Side-chain replacements in a minibinder for HxlR

The starting design is an 87-residue helical minibinder against HxlR, an HTH-type transcriptional activator from Bacteroidota.

Target: MRLLWFIIEGFQRPSELQRKIPGASSRVLNVQLKELENHELVEKIIYPVVPPKVEYFLTEFGKSLIPVIGAIGQWGDEHDQRLRTLIEKNIQP

Starting design: SKKDIKEALKKLKRLLRKIGISEEIIEQMEKQLFEAFKKDSLLFIILDLALHYFEDEAKKNGDDSDEVVGRKMLFVAYVLLVYAKSQ

In silico complex, binder last:
Amino acid sequence: MRLLWFIIEGFQRPSELQRKIPGASSRVLNVQLKELENHELVEKIIYPVVPPKVEYFLTEFGKSLIPVIGAIGQWGDEHDQRLRTLIEKNIQP
Amino acid sequence: SKKDIKEALKKLKRLLRKIGISEEIIEQMEKQLFEAFKKDSLLFIILDLALHYFEDEAKKNGDDSDEVVGRKMLFVAYVLLVYAKSQ
Repeated sequence: MRLLWFIIEGFQRPSELQRKIPGASSRVLNVQLKELENHELVEKIIYPVVPPKVEYFLTEFGKSLIPVIGAIGQWGDEHDQRLRTLIEKNIQP
Repeated sequence: SKKDIKEALKKLKRLLRKIGISEEIIEQMEKQLFEAFKKDSLLFIILDLALHYFEDEAKKNGDDSDEVVGRKMLFVAYVLLVYAKSQ
């Protein structure tokens, strides 16, 4: 599911996220948002307005993961042959 | 969810086939990753994020090749497995 990716792209409200993932029920969406929150990748902000407004934001910890993903990808691309050899050696039953 | 894990792993398998990884290794990686993701959803979140990140990166660079994405995902998948085995 692309939930974390949409939050990285700046979609913050549950209704916006629901529109981006129309096949997911609101219950499934809320469970996955809770999972991301439990891992401290996103945070929920509840605005003191009537009716209450809820938005999800990428945390500083969550933001810090993005360049790590990029670096892992670059390292994997640069060391393709070595990695293939290591995987074949170490993924045996 | 288990459905989401299976969909992501199905995509990973297609990418790994494209770069020539043997079916035996692909099946072992899938099996081990599935068990790891059931135990620790953060590992699945990382794999799923990496899939979208590298697909978007390749598209922006004008390189829409599954081969480029596959090479990068091979290392991501391996790192997650090594971490999972160390727990």

The binder's third helix lies along a largely nonpolar target surface around Trp5, Leu65 and Ile69. Its fourth follows the target from Ile72 to Ile91, while its first two reach the target's Gln32, Arg84 and C-terminal tail. All structures and effects on binding here are computed predictions, not measurements. Each candidate is made from, and compared with, the working design, the best so far.

1. Binder Ile21, in a loop, rests against target Arg84. What would you expect I21E to do to binding? Probably strengthen it. Glu21 forms a salt bridge with that arginine, which likely outweighs the nearby negative charge of target Glu88. The binder's salt bridge to target Asp77 also passes from Arg71 to Lys72. I21E enters the working design.

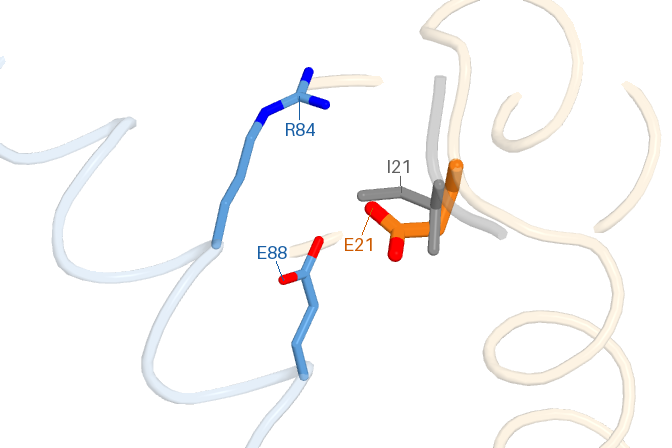
I21E beside target Arg84 and Glu88, with the old side chain gray, the new one orange and target residues blue. Dashes in these pictures mark polar contacts in a single prediction; the discussion ignores those that don't recur across predictions.

2. Binder Gln32, in helix 2, grazes target Ile91 and Gln92. Binder His52, in helix 3, contacts target Trp5 and hydrogen-bonds to target Arg2. Is Q32L+H52D expected to increase affinity? Yes, an increase is expected. Leu32 makes no lasting contact, while Asp52 keeps both neighbours and forms a salt bridge with the arginine. Charge pairing is a plausible cause, but neither replacement is tested alone. Both are kept.

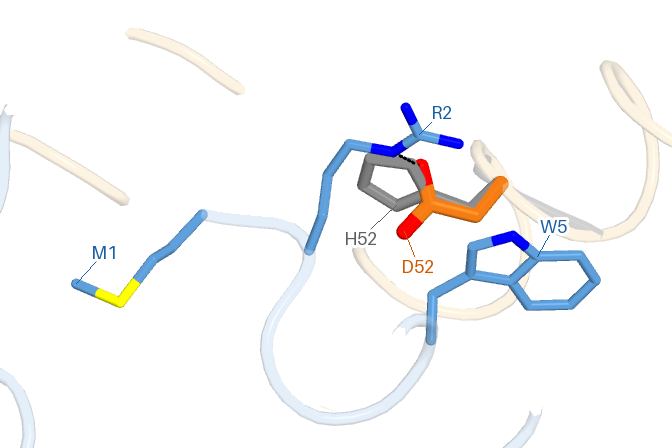
H52D with target Met1, Arg2 and Trp5.

3. Binder Leu74, in helix 4, touches target Ile87. If we swap in L74Y, is the binder predicted to hold on differently? Not really. The larger ring keeps that contact and reaches target Arg84, apparently to little benefit. Leu74 stays.

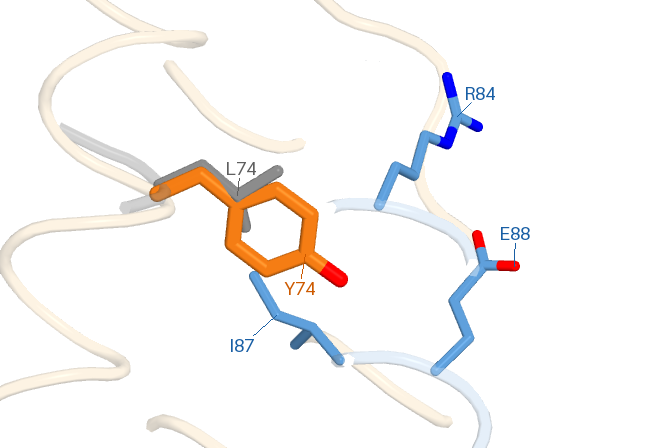
L74Y with target Arg84, Ile87 and Glu88.

4. Binder Leu49, in helix 3, nestles among target Leu4, Trp5, Ile8, Leu65 and Ile69. What should L49I do to binding? Probably weaken it. Ile49 retains only target Leu4 and Ile69, and binder Ala50 loses its contact with the latter. Isoleucine is equally nonpolar, but branching nearer the backbone seems to fit this pocket poorly. Leu49 stays.

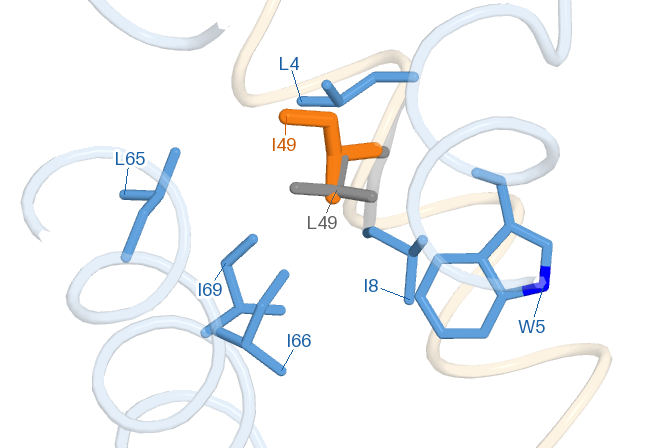
L49I among target Leu4, Trp5, Ile8, Leu65, Ile66 and Ile69.

5. In helix 4, binder Arg71 skims target Asp80 and Arg84, and binder Val76 skims target Ile72. Is R71H+V76T expected to raise affinity? No; no change is expected. His71 hydrogen-bonds to target Asp80, and Thr76 remains in marginal contact. The effects may be small or may cancel. Neither replacement is kept.

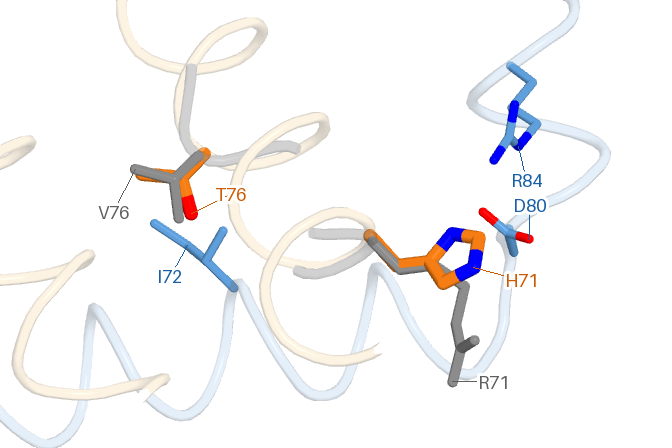
R71H+V76T with target Ile72, Asp80 and Arg84.

6. Binder Ile19, in helix 1, meets target Arg84 through side-chain contact and a backbone hydrogen bond. With I19K, does the predicted hold change? Yes, it loosens. Both interactions disappear, and Lys19 puts a positive charge near the arginine, so repulsion is a likely cause. Ile19 stays.

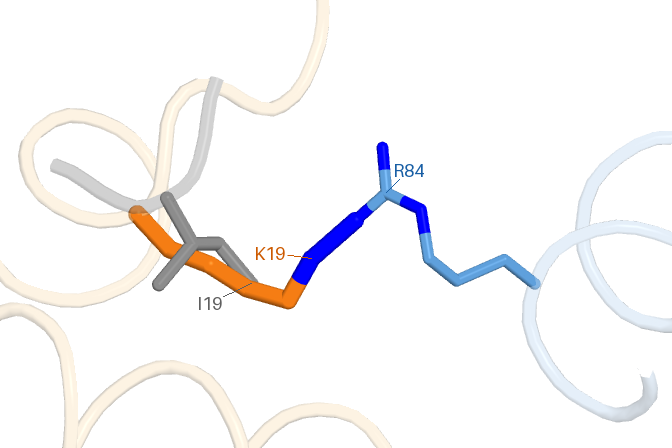
I19K beside target Arg84.

7. Binder Leu42, in helix 3, lies against target His39. What would you predict for L42R? Probably much weaker binding. Arg42 still touches the histidine, but other contacts shift. Binder Leu49 and Val79 gain partners, while binder Ile45 leaves target Leu36, binder Lys72 leaves target Gly73, and binder Glu21 loses its salt bridge. A long, charged side chain here may unsettle how the whole binder sits. Leu42 stays.

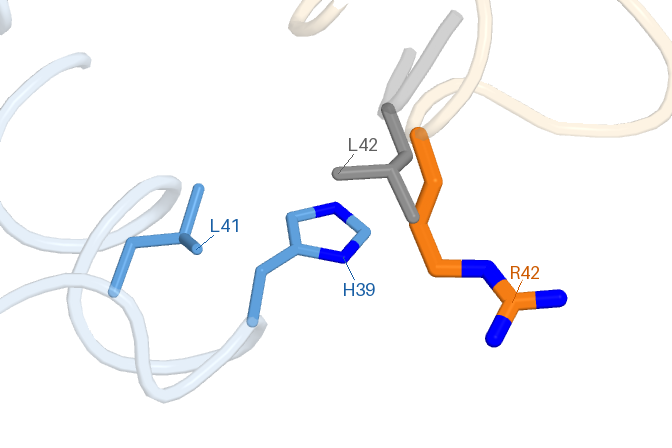
L42R with target His39 and Leu41.

8. Binder Arg71 has only glancing contact with target Asp80 and Arg84. Is R71S on its own expected to increase affinity? No; it should stay about level. The small serine just brushes the aspartate, suggesting that the long arginine contributes little in the working design. The replacement is not kept.

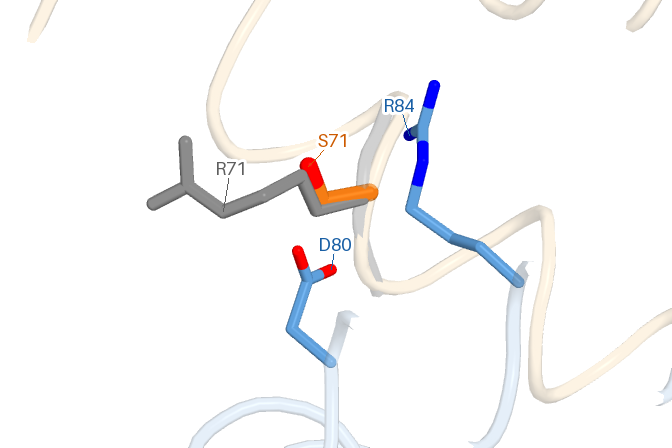
R71S with target Asp80 and Arg84.

9. Binder Met29, in helix 2, lightly touches target Ile87 and Ile91. If we swap in M29L, does the modelled grip differ? Not appreciably. Leu29 settles more firmly against target Ile91, but either nonpolar side chain seems adequate. Met29 stays.

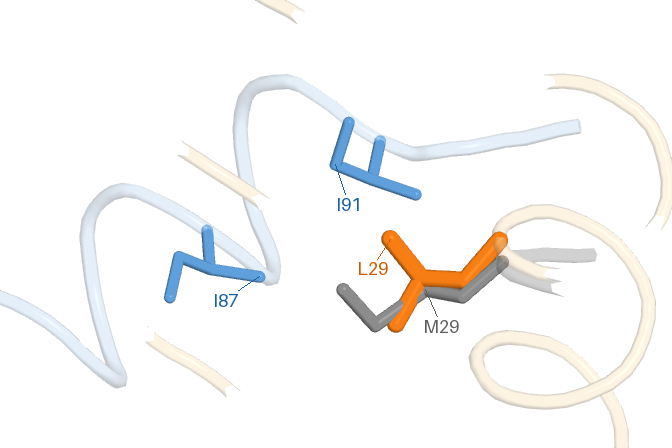
M29L with target Ile87 and Ile91.

10. Binder Phe75, in helix 4, lies over target Gly76, Asp80, Leu83 and Ile87. What would you expect F75Y to do to binding? Probably strengthen it. Tyr75 trades the isoleucine contact for target Asp77 and hydrogen-bonds to target Asp80 and the backbone of target Gly76. Binder Val79 also reaches target Trp75. A hydroxyl may suit this partly polar surface, though those particular bonds need not be the cause. F75Y joins the working design.

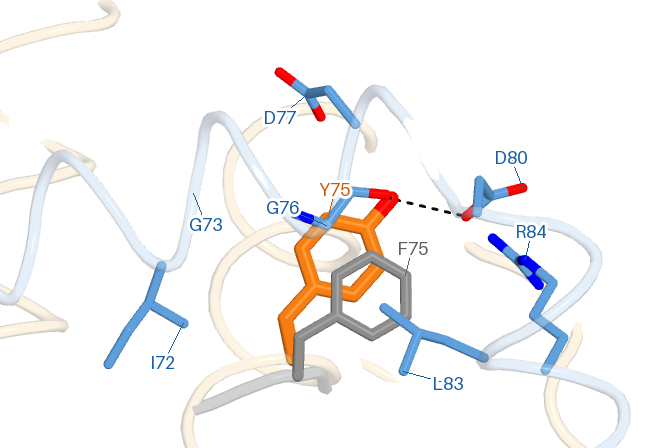
F75Y with target Ile72, Gly73, Gly76, Asp77, Asp80, Leu83 and Arg84.

11. Binder Tyr53, in helix 3, covers target Trp5, Ile66, Ile69 and Gly70. Is Y53F expected to improve affinity? No; little change is expected. Phe53 keeps the same neighbours, so the ring probably matters more than the hydroxyl. Tyr53 stays.

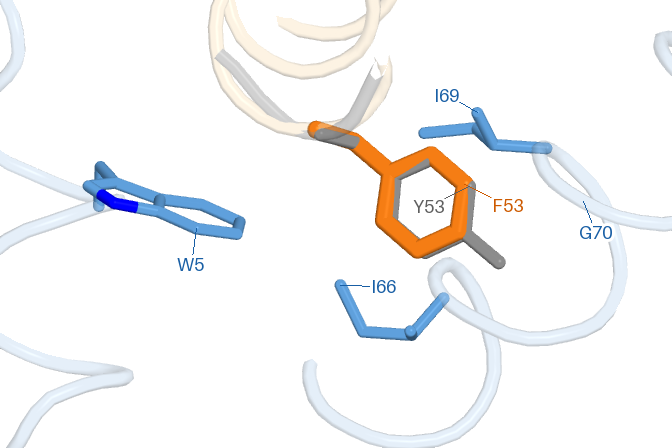
Y53F with target Trp5, Ile66, Ile69 and Gly70.

12. Binder Gln28, in helix 2, lies along target Ile91, Gln92 and Pro93, hydrogen-bonding to the backbone of target Gln92. Does Q28R alter the predicted hold? Not really. Arg28 keeps the isoleucine and proline contacts but drops the hydrogen bond, which therefore seems dispensable. Gln28 stays.

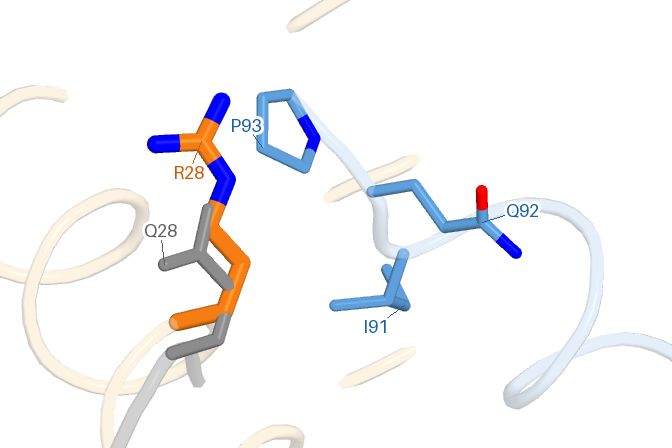
Q28R with target Ile91, Gln92 and Pro93.

13. Binder Leu32, in helix 2, only brushes target Ile91. What should L32E do to binding? Probably nothing. Glu32 finds no stable partner, suggesting that this position lies outside the effective interface. Leu32 stays.

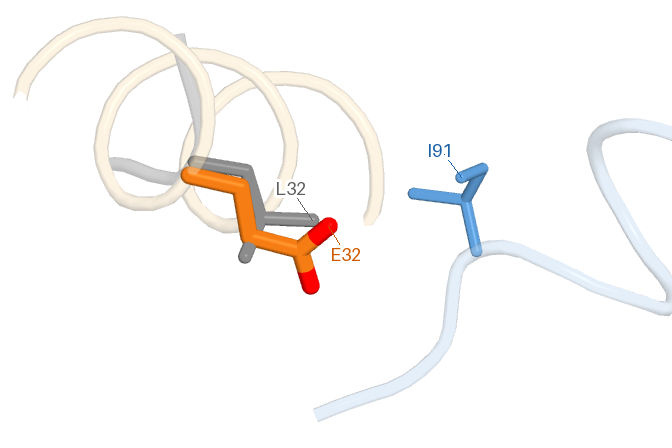
L32E near target Ile91.

14. Binder Gln28 offers the target's tail both surface contact and a hydrogen bond. Is nonpolar Q28M expected to increase affinity? No; no change is expected. Met28 touches target Ile91, Gln92 and Pro93 without the bond. The tail seems to accept long side chains of varied chemistry. Gln28 again stays.

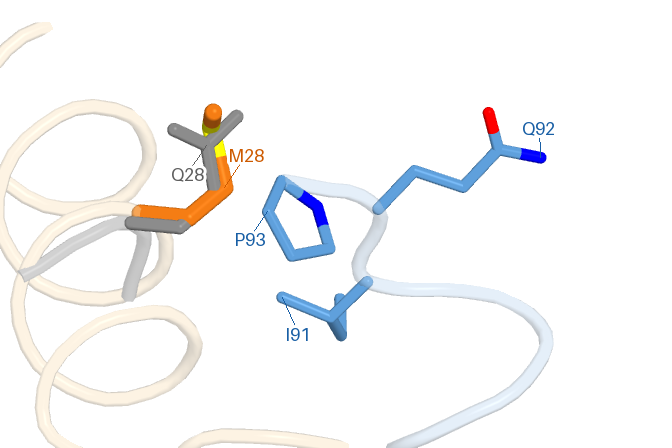
Q28M with target Ile91, Gln92 and Pro93.

15. Binder Leu42 presents a nonpolar side chain to target His39. If we swap in uncharged Q42 through L42Q, does the predicted hold change? Yes, it weakens. Gln42 still meets the histidine, but binder Val76 leaves target Ile72, and binder Tyr78 loses its hydrogen bond to target Asn90. Together with the arginine result, this suggests a preference for nonpolar character, although the local contacts do not explain the distant losses. Leu42 stays.

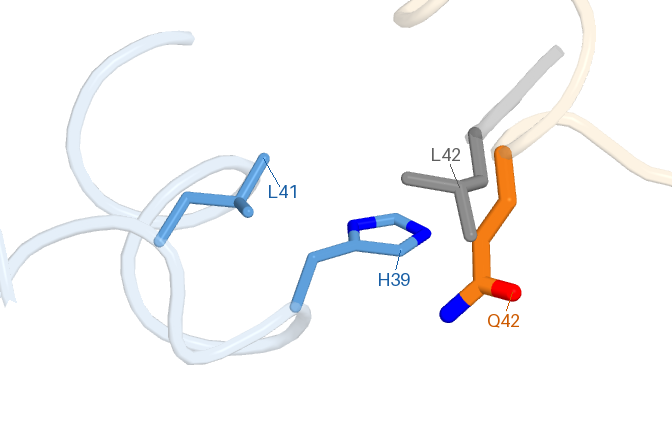
L42Q with target His39 and Leu41.

16. Binder Tyr75 spans target Gly76, Asp77, Asp80 and Leu83, with hydrogen bonds to the glycine backbone and Asp80. What would you expect Y75T to do to binding? Probably nothing. Thr75 gives up those bonds and sits against target Ile72, Trp75 and Gly76. This alternative fit may compensate, so neither the ring nor its hydrogen bonds appear essential. Tyr75 stays.

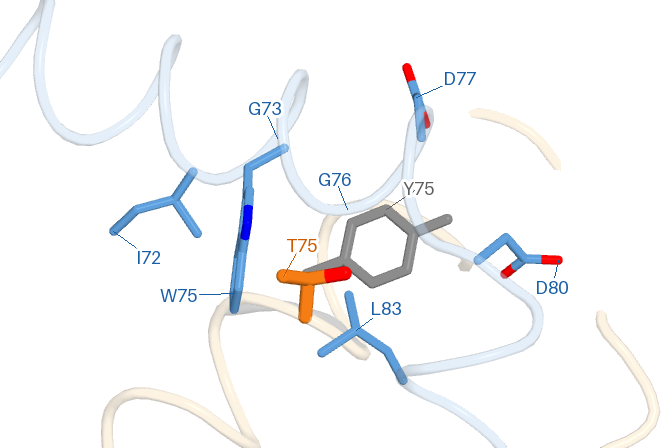
Y75T with target Ile72, Gly73, Trp75, Gly76, Asp77, Asp80 and Leu83.

The best design overall carries I21E+Q32L+H52D+F75Y. It is predicted to bind far better than the starting design, and its interface is modelled with confidence.

Final design: SKKDIKEALKKLKRLLRKIGESEEIIEQMEKLLFEAFKKDSLLFIILDLALDYFEDEAKKNGDDSDEVVGRKMLYVAYVLLVYAKSQ

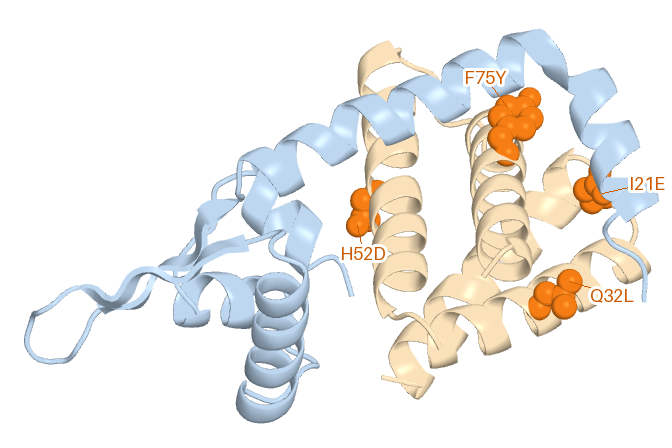
The final complex, with the target pale blue, the binder pale orange and side chains that differ from the start as orange spheres.

For this target, the predictions favor a nonpolar centre with complementary charges around it. On the binder, that means leucine at 49 in the pocket by target Trp5 and Leu65, leucine at 42 against target His39, and an aromatic ring at 53 over target Ile69. They favor glutamate at binder position 21 facing target Arg84 and, less certainly, aspartate at 52 facing target Arg2. At binder position 75, tyrosine is preferred to phenylalanine, with threonine doing about as well as tyrosine. Binder positions 28, 29, 32, 71 and 74 tolerate the alternatives tried. The predictions argue against lysine at 19 beside target Arg84, isoleucine at 49, and polar or especially positively charged side chains at 42.